# Redesigning a nanobody against a HEPN domain-containing protein

The target, a HEPN domain-containing protein from the TACK group: MSKEHIKRWLTKAHENLRVAESATREGFYSAACFHSQQAAELALKGLILHKLGIQQLTHSLTELAERVSEVEQLSLPSLEDLRWLQDRYLQARYPNARLSEYSRDEAERALRIAKKVLEEVAERVR

The starting nanobody, numbered sequentially along its chain: EVQLVESGGGVVQPGGSLRLSCVASRIDVELSDMAWYRQTPGNQRDWLATIAHTGSLNYADSVKGRFTVSRDNAKNTVYLQMNSLRPEDTALYYCRDNLFGYWGQGTLVTVSS

All structures and binding outcomes here were computed, not measured.

## L99Y

The binder carrying L99Y in CDR3 was predicted to fall far short of the incumbent, the best design so far. Leucine had rested against the target's L17 and R18, whereas the variant had no reliable binding pose. Tyrosine may have been too bulky or polar for this spot.

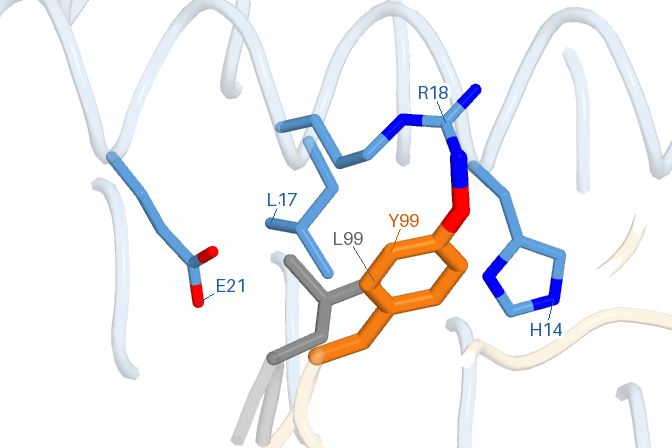
L99Y near the target's H14, L17, R18 and E21, with the old side chain gray, the new one orange and target residues blue. Each close-up shows one of several predicted models, with close polar atoms joined by dashes; a bond that most other predictions lack is treated as absent in the text.

## F100I

The F100I variant's predicted grip was far looser than before. This CDR3 phenylalanine had lain against the target's H14, L17, K115, L118 and E119, bridging helical stretches distant in sequence. Isoleucine gave no dependable pose, perhaps because a small, branched side chain could not cover that surface.

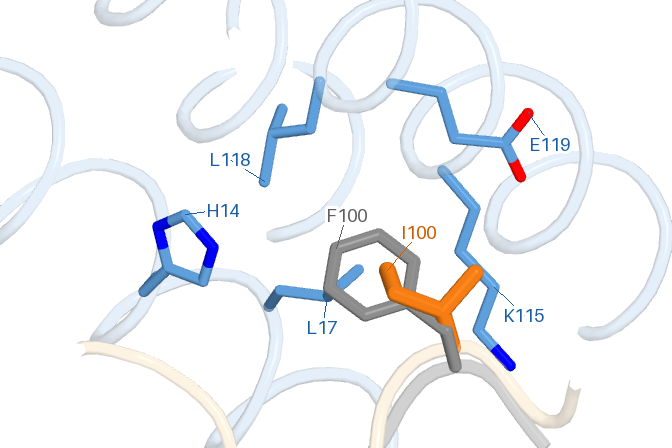
F100I with the target's H14, L17, K115, L118 and E119.

## D28R

Of the incumbent and the D28R variant, the better predicted binder was the incumbent, by far. D28, in CDR1, had formed a salt bridge with the target's terminal R126. Arginine probably replaced that attraction with repulsion, and the complex could no longer be modelled with confidence.

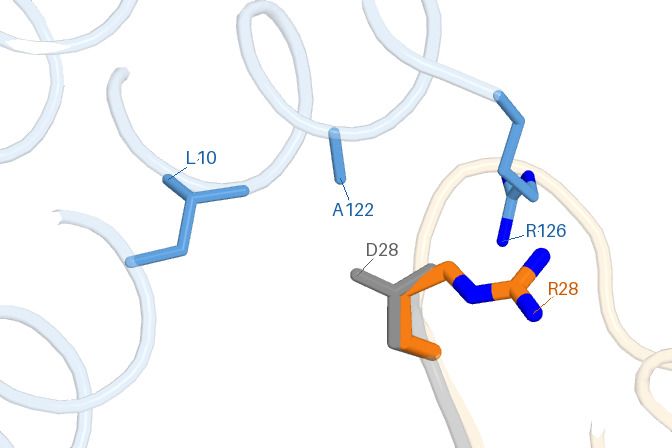
D28R laid onto the earlier pose, near the target's L10, A122 and R126.

## F100I and Y102L

Pairing F100I with Y102L in CDR3 gave what was predicted to be a much worse binder. Beyond losing the ring at 100, it gave up a tyrosine that leaned on and hydrogen-bonded to the target's E119. No reliable pose emerged, but F100I alone had done as much, leaving Y102L's effect unknown.

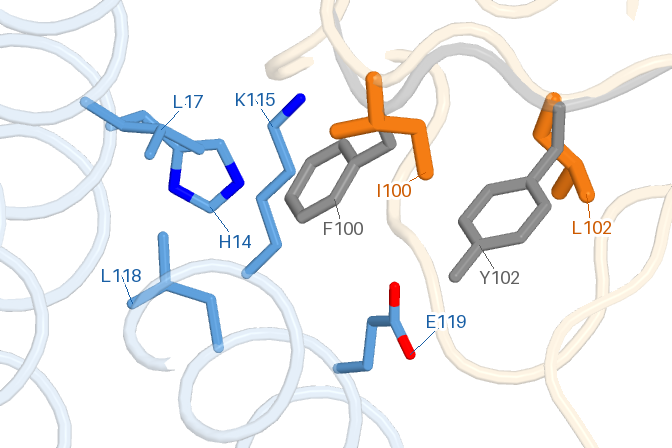
F100I and Y102L laid onto the earlier pose, with the target's H14, L17, K115, L118 and E119.

## D28W and L31V

With D28W and L31V in CDR1, predicted binding suffered. Tryptophan traded the salt bridge for packing against the target's K7, L10, V125 and R126. The shorter valine lost the target's L10 but kept H14 and a backbone hydrogen bond to R18. The binder's R26 also sat near the like-charged target R124. Neither substitution could be blamed alone.

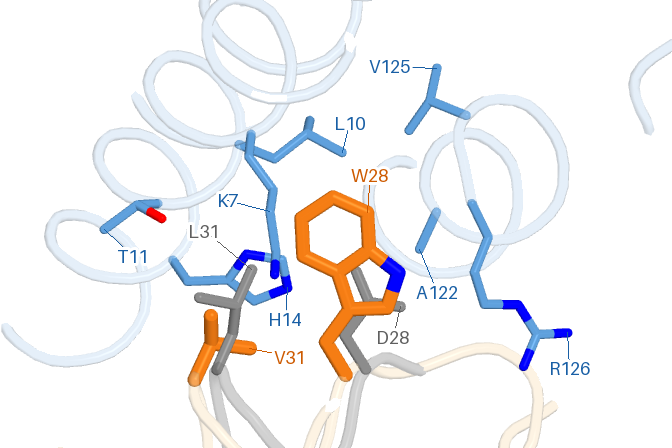
D28W and L31V with the target's K7, L10, T11, H14, A122, V125 and R126.

## I27P

Against the incumbent, the I27P variant lost on predicted affinity. The backbone of this CDR1 isoleucine had hydrogen-bonded to the target's R126; proline only grazed A122, V125 and R126. The binder's S25 picked up a backbone bond to R126, while its V2 left the target's E119. Proline's rigid backbone may have shifted the loop.

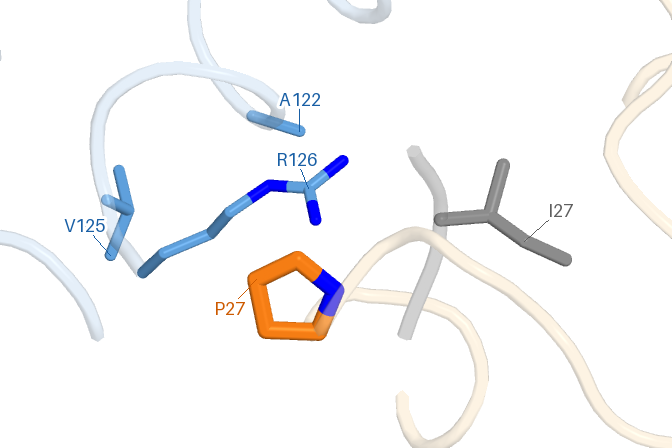
I27P near the target's A122, V125 and R126, with the old binder laid onto the new pose.

## F100L

The binder carrying F100L badly underperformed the incumbent in the predictions. Like isoleucine, leucine yielded no trustworthy pose in place of phenylalanine's contacts around the target's L17 and L118. Hydrophobicity alone seemed insufficient, suggesting a need for a broad, flat ring.

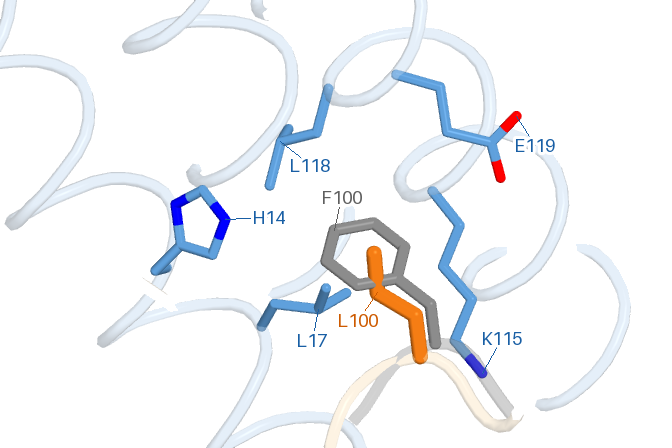
F100L with the target's H14, L17, K115, L118 and E119.

## Y102W

The Y102W variant's predicted grip was tighter than before, making it the new incumbent. Tryptophan packed against the target's E119 and hydrogen-bonded to it, just as tyrosine had. Its larger ring may have fitted better, but the contacts did not explain the gain.

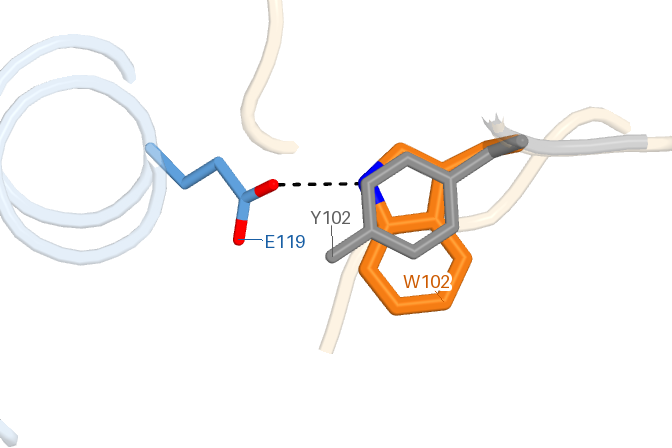
Y102W beside the target's E119.

## L99N and W102Q

Between the incumbent and the variant with L99N and W102Q, the predictions strongly favored the incumbent. Polar amides replaced the leucine on the target's L17 and R18 and the tryptophan on E119, and no credible pose remained. Lost nonpolar surface was a plausible cause, at either position or both.

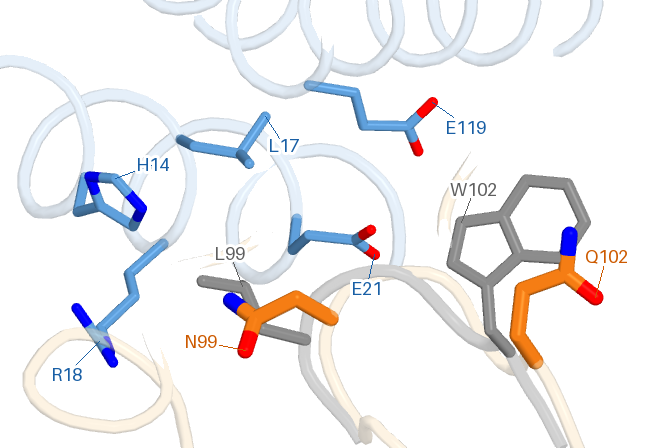
L99N and W102Q laid onto the earlier pose, with the target's H14, L17, R18, E21 and E119.

## R26Y

R26Y, in CDR1, made for a worse predicted binder. Tyrosine packed against the target's E119, E120 and E123 and kept the backbone hydrogen bond to E123, but lost arginine's salt bridge to E120. On this acidic patch, positive charge apparently mattered more than extra packing, even with the target's R124 nearby.

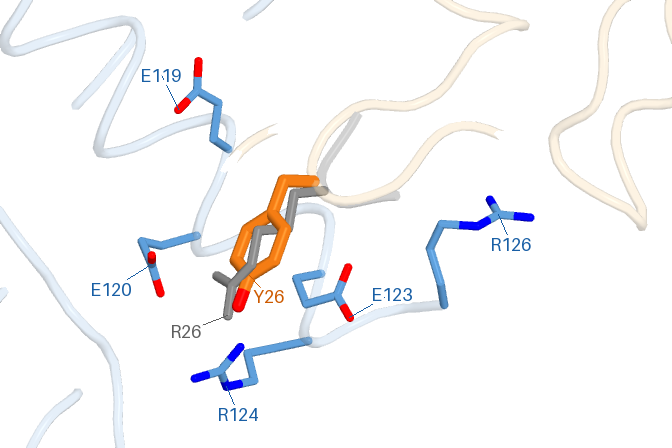
R26Y with the target's E119, E120, E123, R124 and R126.

## R26E and D28Q

Under R26E and D28Q, predicted binding deteriorated sharply, with no reliable pose. In this incumbent, D28 only brushed the target's R126, while R26 still paired with E120. Putting a negative charge among the target's glutamates seemed the likelier problem, although it was not tested alone.

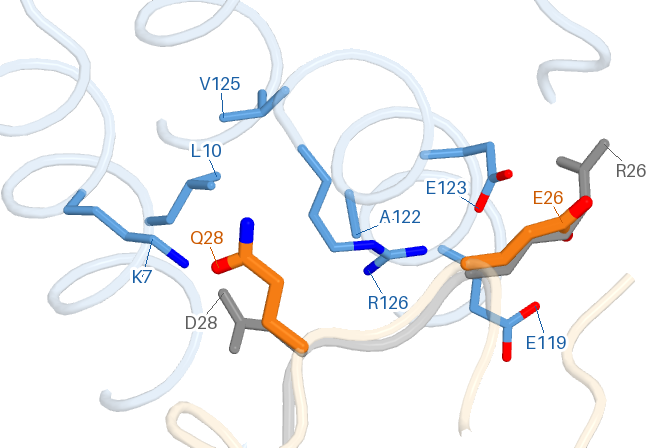
R26E and D28Q laid onto the earlier pose, with the target's K7, L10, E119, A122, E123, V125 and R126.

## D28G and L31N

Against the incumbent, the variant with D28G and L31N lost heavily on predicted affinity. Glycine removed a side chain that made little contact, and asparagine replaced a leucine nestled against the target's L10 and H14. No dependable pose was found. A floppier loop, lost hydrophobic packing or both could have been responsible.

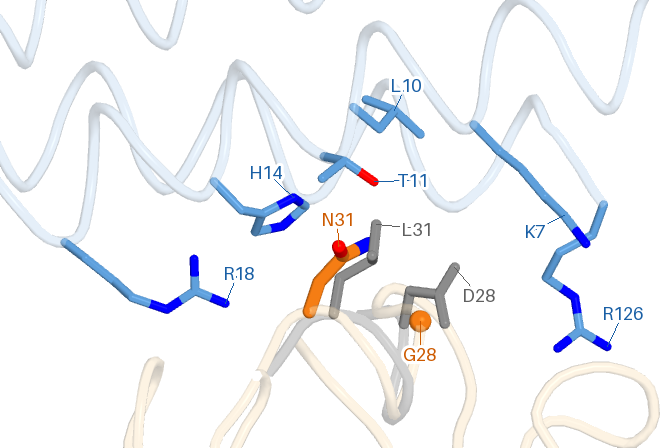
D28G and L31N with the target's K7, L10, T11, H14, R18 and R126.

## D28L

The binder carrying D28L was predicted to outperform the incumbent, and replaced it. Where aspartate had only skimmed the target's R126, leucine packed against it. Arginine offers a nonpolar stalk as well as a charged tip, which probably suited leucine. With the original salt bridge already gone, there was little to give up.

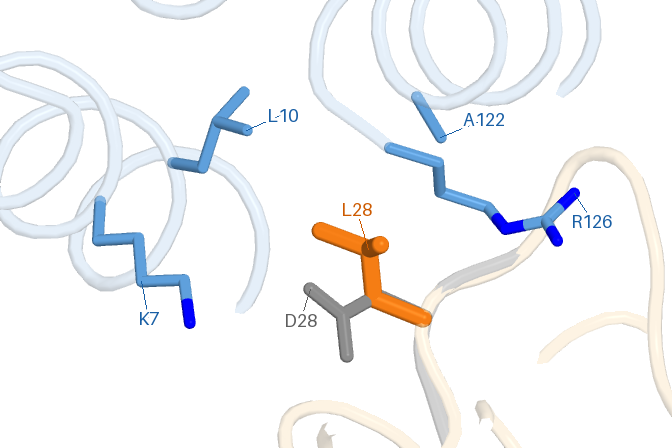
D28L with the target's K7, L10, A122 and R126.

## L31Y and S32I

With L31Y and S32I in CDR1, the predicted grip tightened, and both were carried forward. Tyrosine kept leucine's packing on the target's L10, T11 and H14 and its backbone bond to R18. Position 32 shifted from grazing the target's R18 to grazing H14.

Meanwhile, the binder's D33 lost its salt bridge to R18, F100 left H14, and W102 lost its hydrogen bond to E119. Larger side chains may have covered the helix better, but the contacts neither explained the gain nor singled out one substitution.

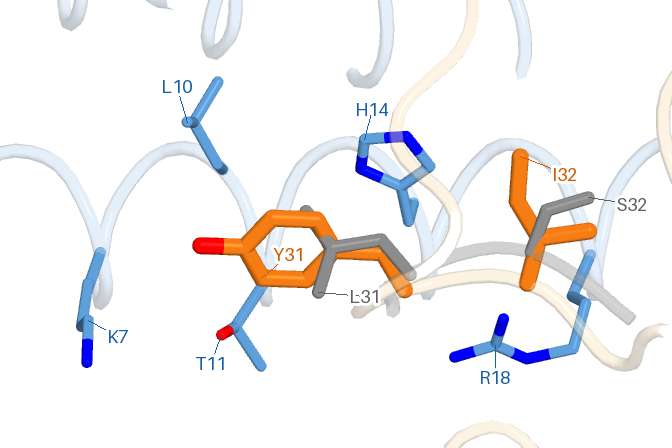
L31Y and S32I with the target's K7, L10, T11, H14 and R18.

## V29I

Of the incumbent and the V29I variant, neither was the better predicted binder, so valine stayed. Neither side chain at this CDR1 position made lasting contact with the target, which probably explained why an extra methylene group mattered so little.

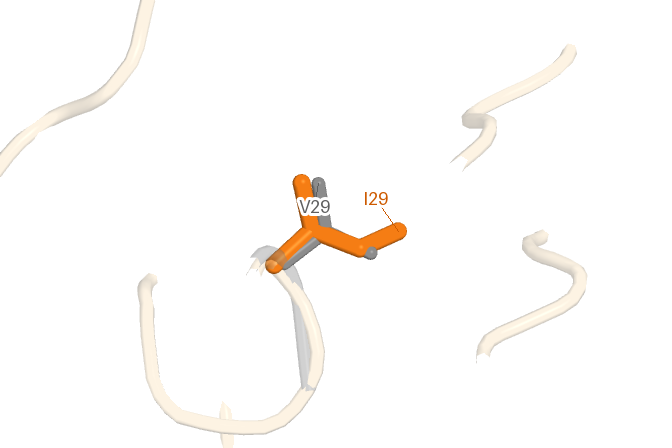
V29I, with no target residue close enough to be drawn.

## F100W and W102R

Combining F100W and W102R produced a better predicted binder and a new incumbent. W100 retained packing on the target's L17, K115, L118 and E119, and added a hydrogen bond to E119, presumably through its indole NH. W102 had by then only brushed E119, and R102 made no stable contact.

The binder's R26 gained packing and a salt bridge with E119, and its L28 reached the target's V125. The contacts pointed toward W100, but arginine's charge could also have helped near this acidic surface.

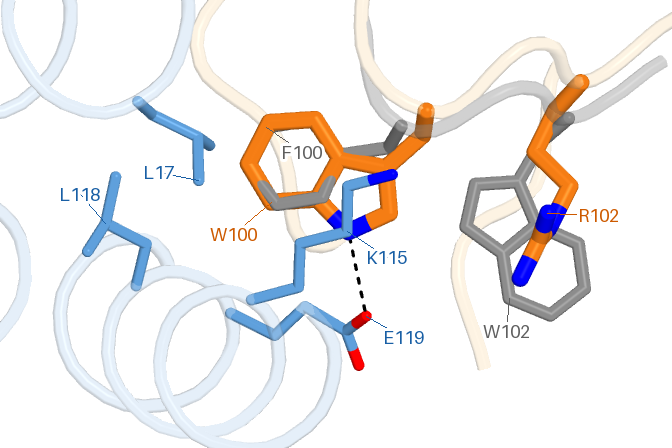
F100W and W102R with the target's L17, K115, L118 and E119.

## Y31F

With Y31F, predicted binding was essentially unaffected, and tyrosine was retained. Both rings lay against the target's K7, L10, T11 and H14, with the same backbone bond to R18, so the hydroxyl appeared dispensable. The binder's R26 came near the like-charged target K116 at no evident cost.

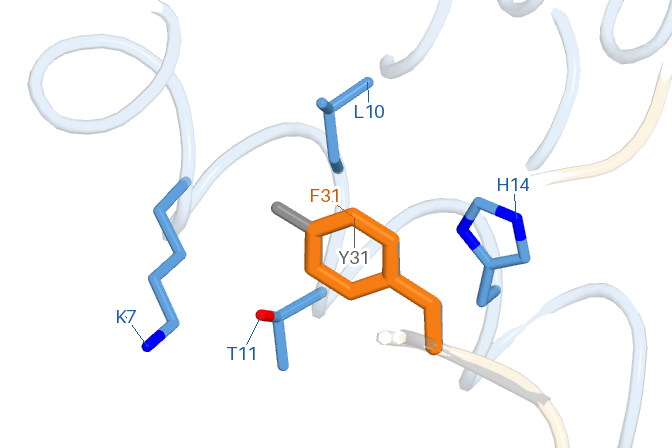
Y31F with the target's K7, L10, T11 and H14.

## W100Q

Against the incumbent, the W100Q variant lost by a wide margin on predicted affinity. Glutamine kept contact with the target's K115 but lost L17, L118 and E119, including the hydrogen bond. As with isoleucine and leucine, the missing aromatic ring was the likely reason.

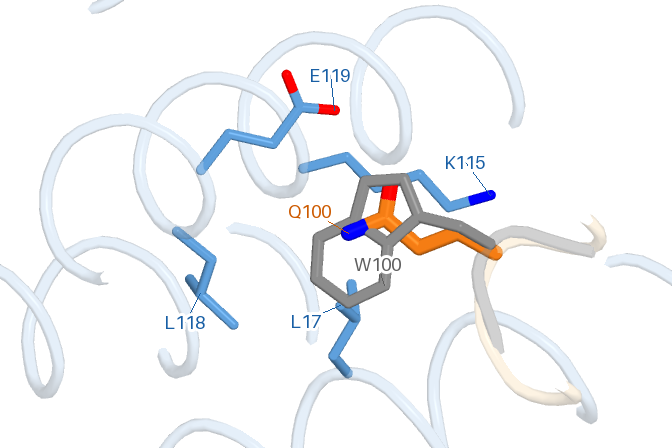
W100Q with the target's L17, K115, L118 and E119.

## What this target wants from a binder

The best design carried D28L, L31Y, S32I, F100W and Y102R. Its interface was modelled with confidence, and it was predicted to bind far better than the starting nanobody.

Its sequence: EVQLVESGGGVVQPGGSLRLSCVASRILVEYIDMAWYRQTPGNQRDWLATIAHTGSLNYADSVKGRFTVSRDNAKNTVYLQMNSLRPEDTALYYCRDNLWGRWGQGTLVTVSS

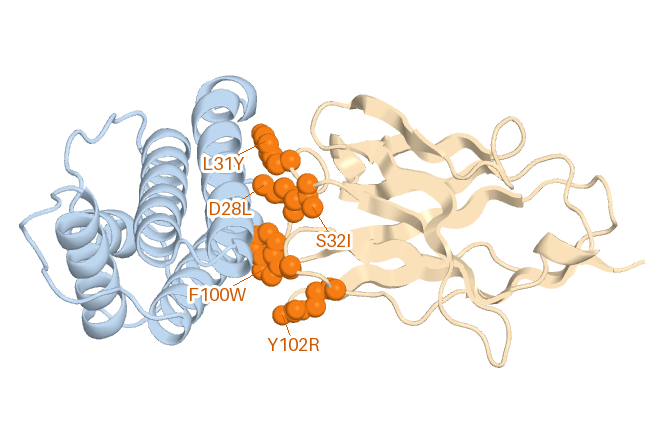
The final complex, with the target pale blue, the binder pale orange and side chains that differ from the start as orange spheres.

In CDR3, the predictions favored a large aromatic at 100, spanning the target's L17, K115, L118 and E119, with leucine beside it at 99. Position 102 accommodated tyrosine, tryptophan or, alongside W100, arginine.

In CDR1, they favored arginine at 26 for the target's E119 and E120, and leucine at 28 for A122, V125 and R126. Tyrosine and phenylalanine served equally at 31, along the helix from the target's K7 to H14, next to an I32 that ended up against H14. The binder's E30 salt bridge to K7 and its H53 hydrogen bond to R18 were present at start and finish, but never tested.

The predictions argued against aliphatic or polar replacements for the ring at 100, tyrosine at 99, proline at 27, arginine at 28 and removing the positive charge at 26. Asparagine at 31 or 99 also looked risky, though each was tried only alongside another substitution.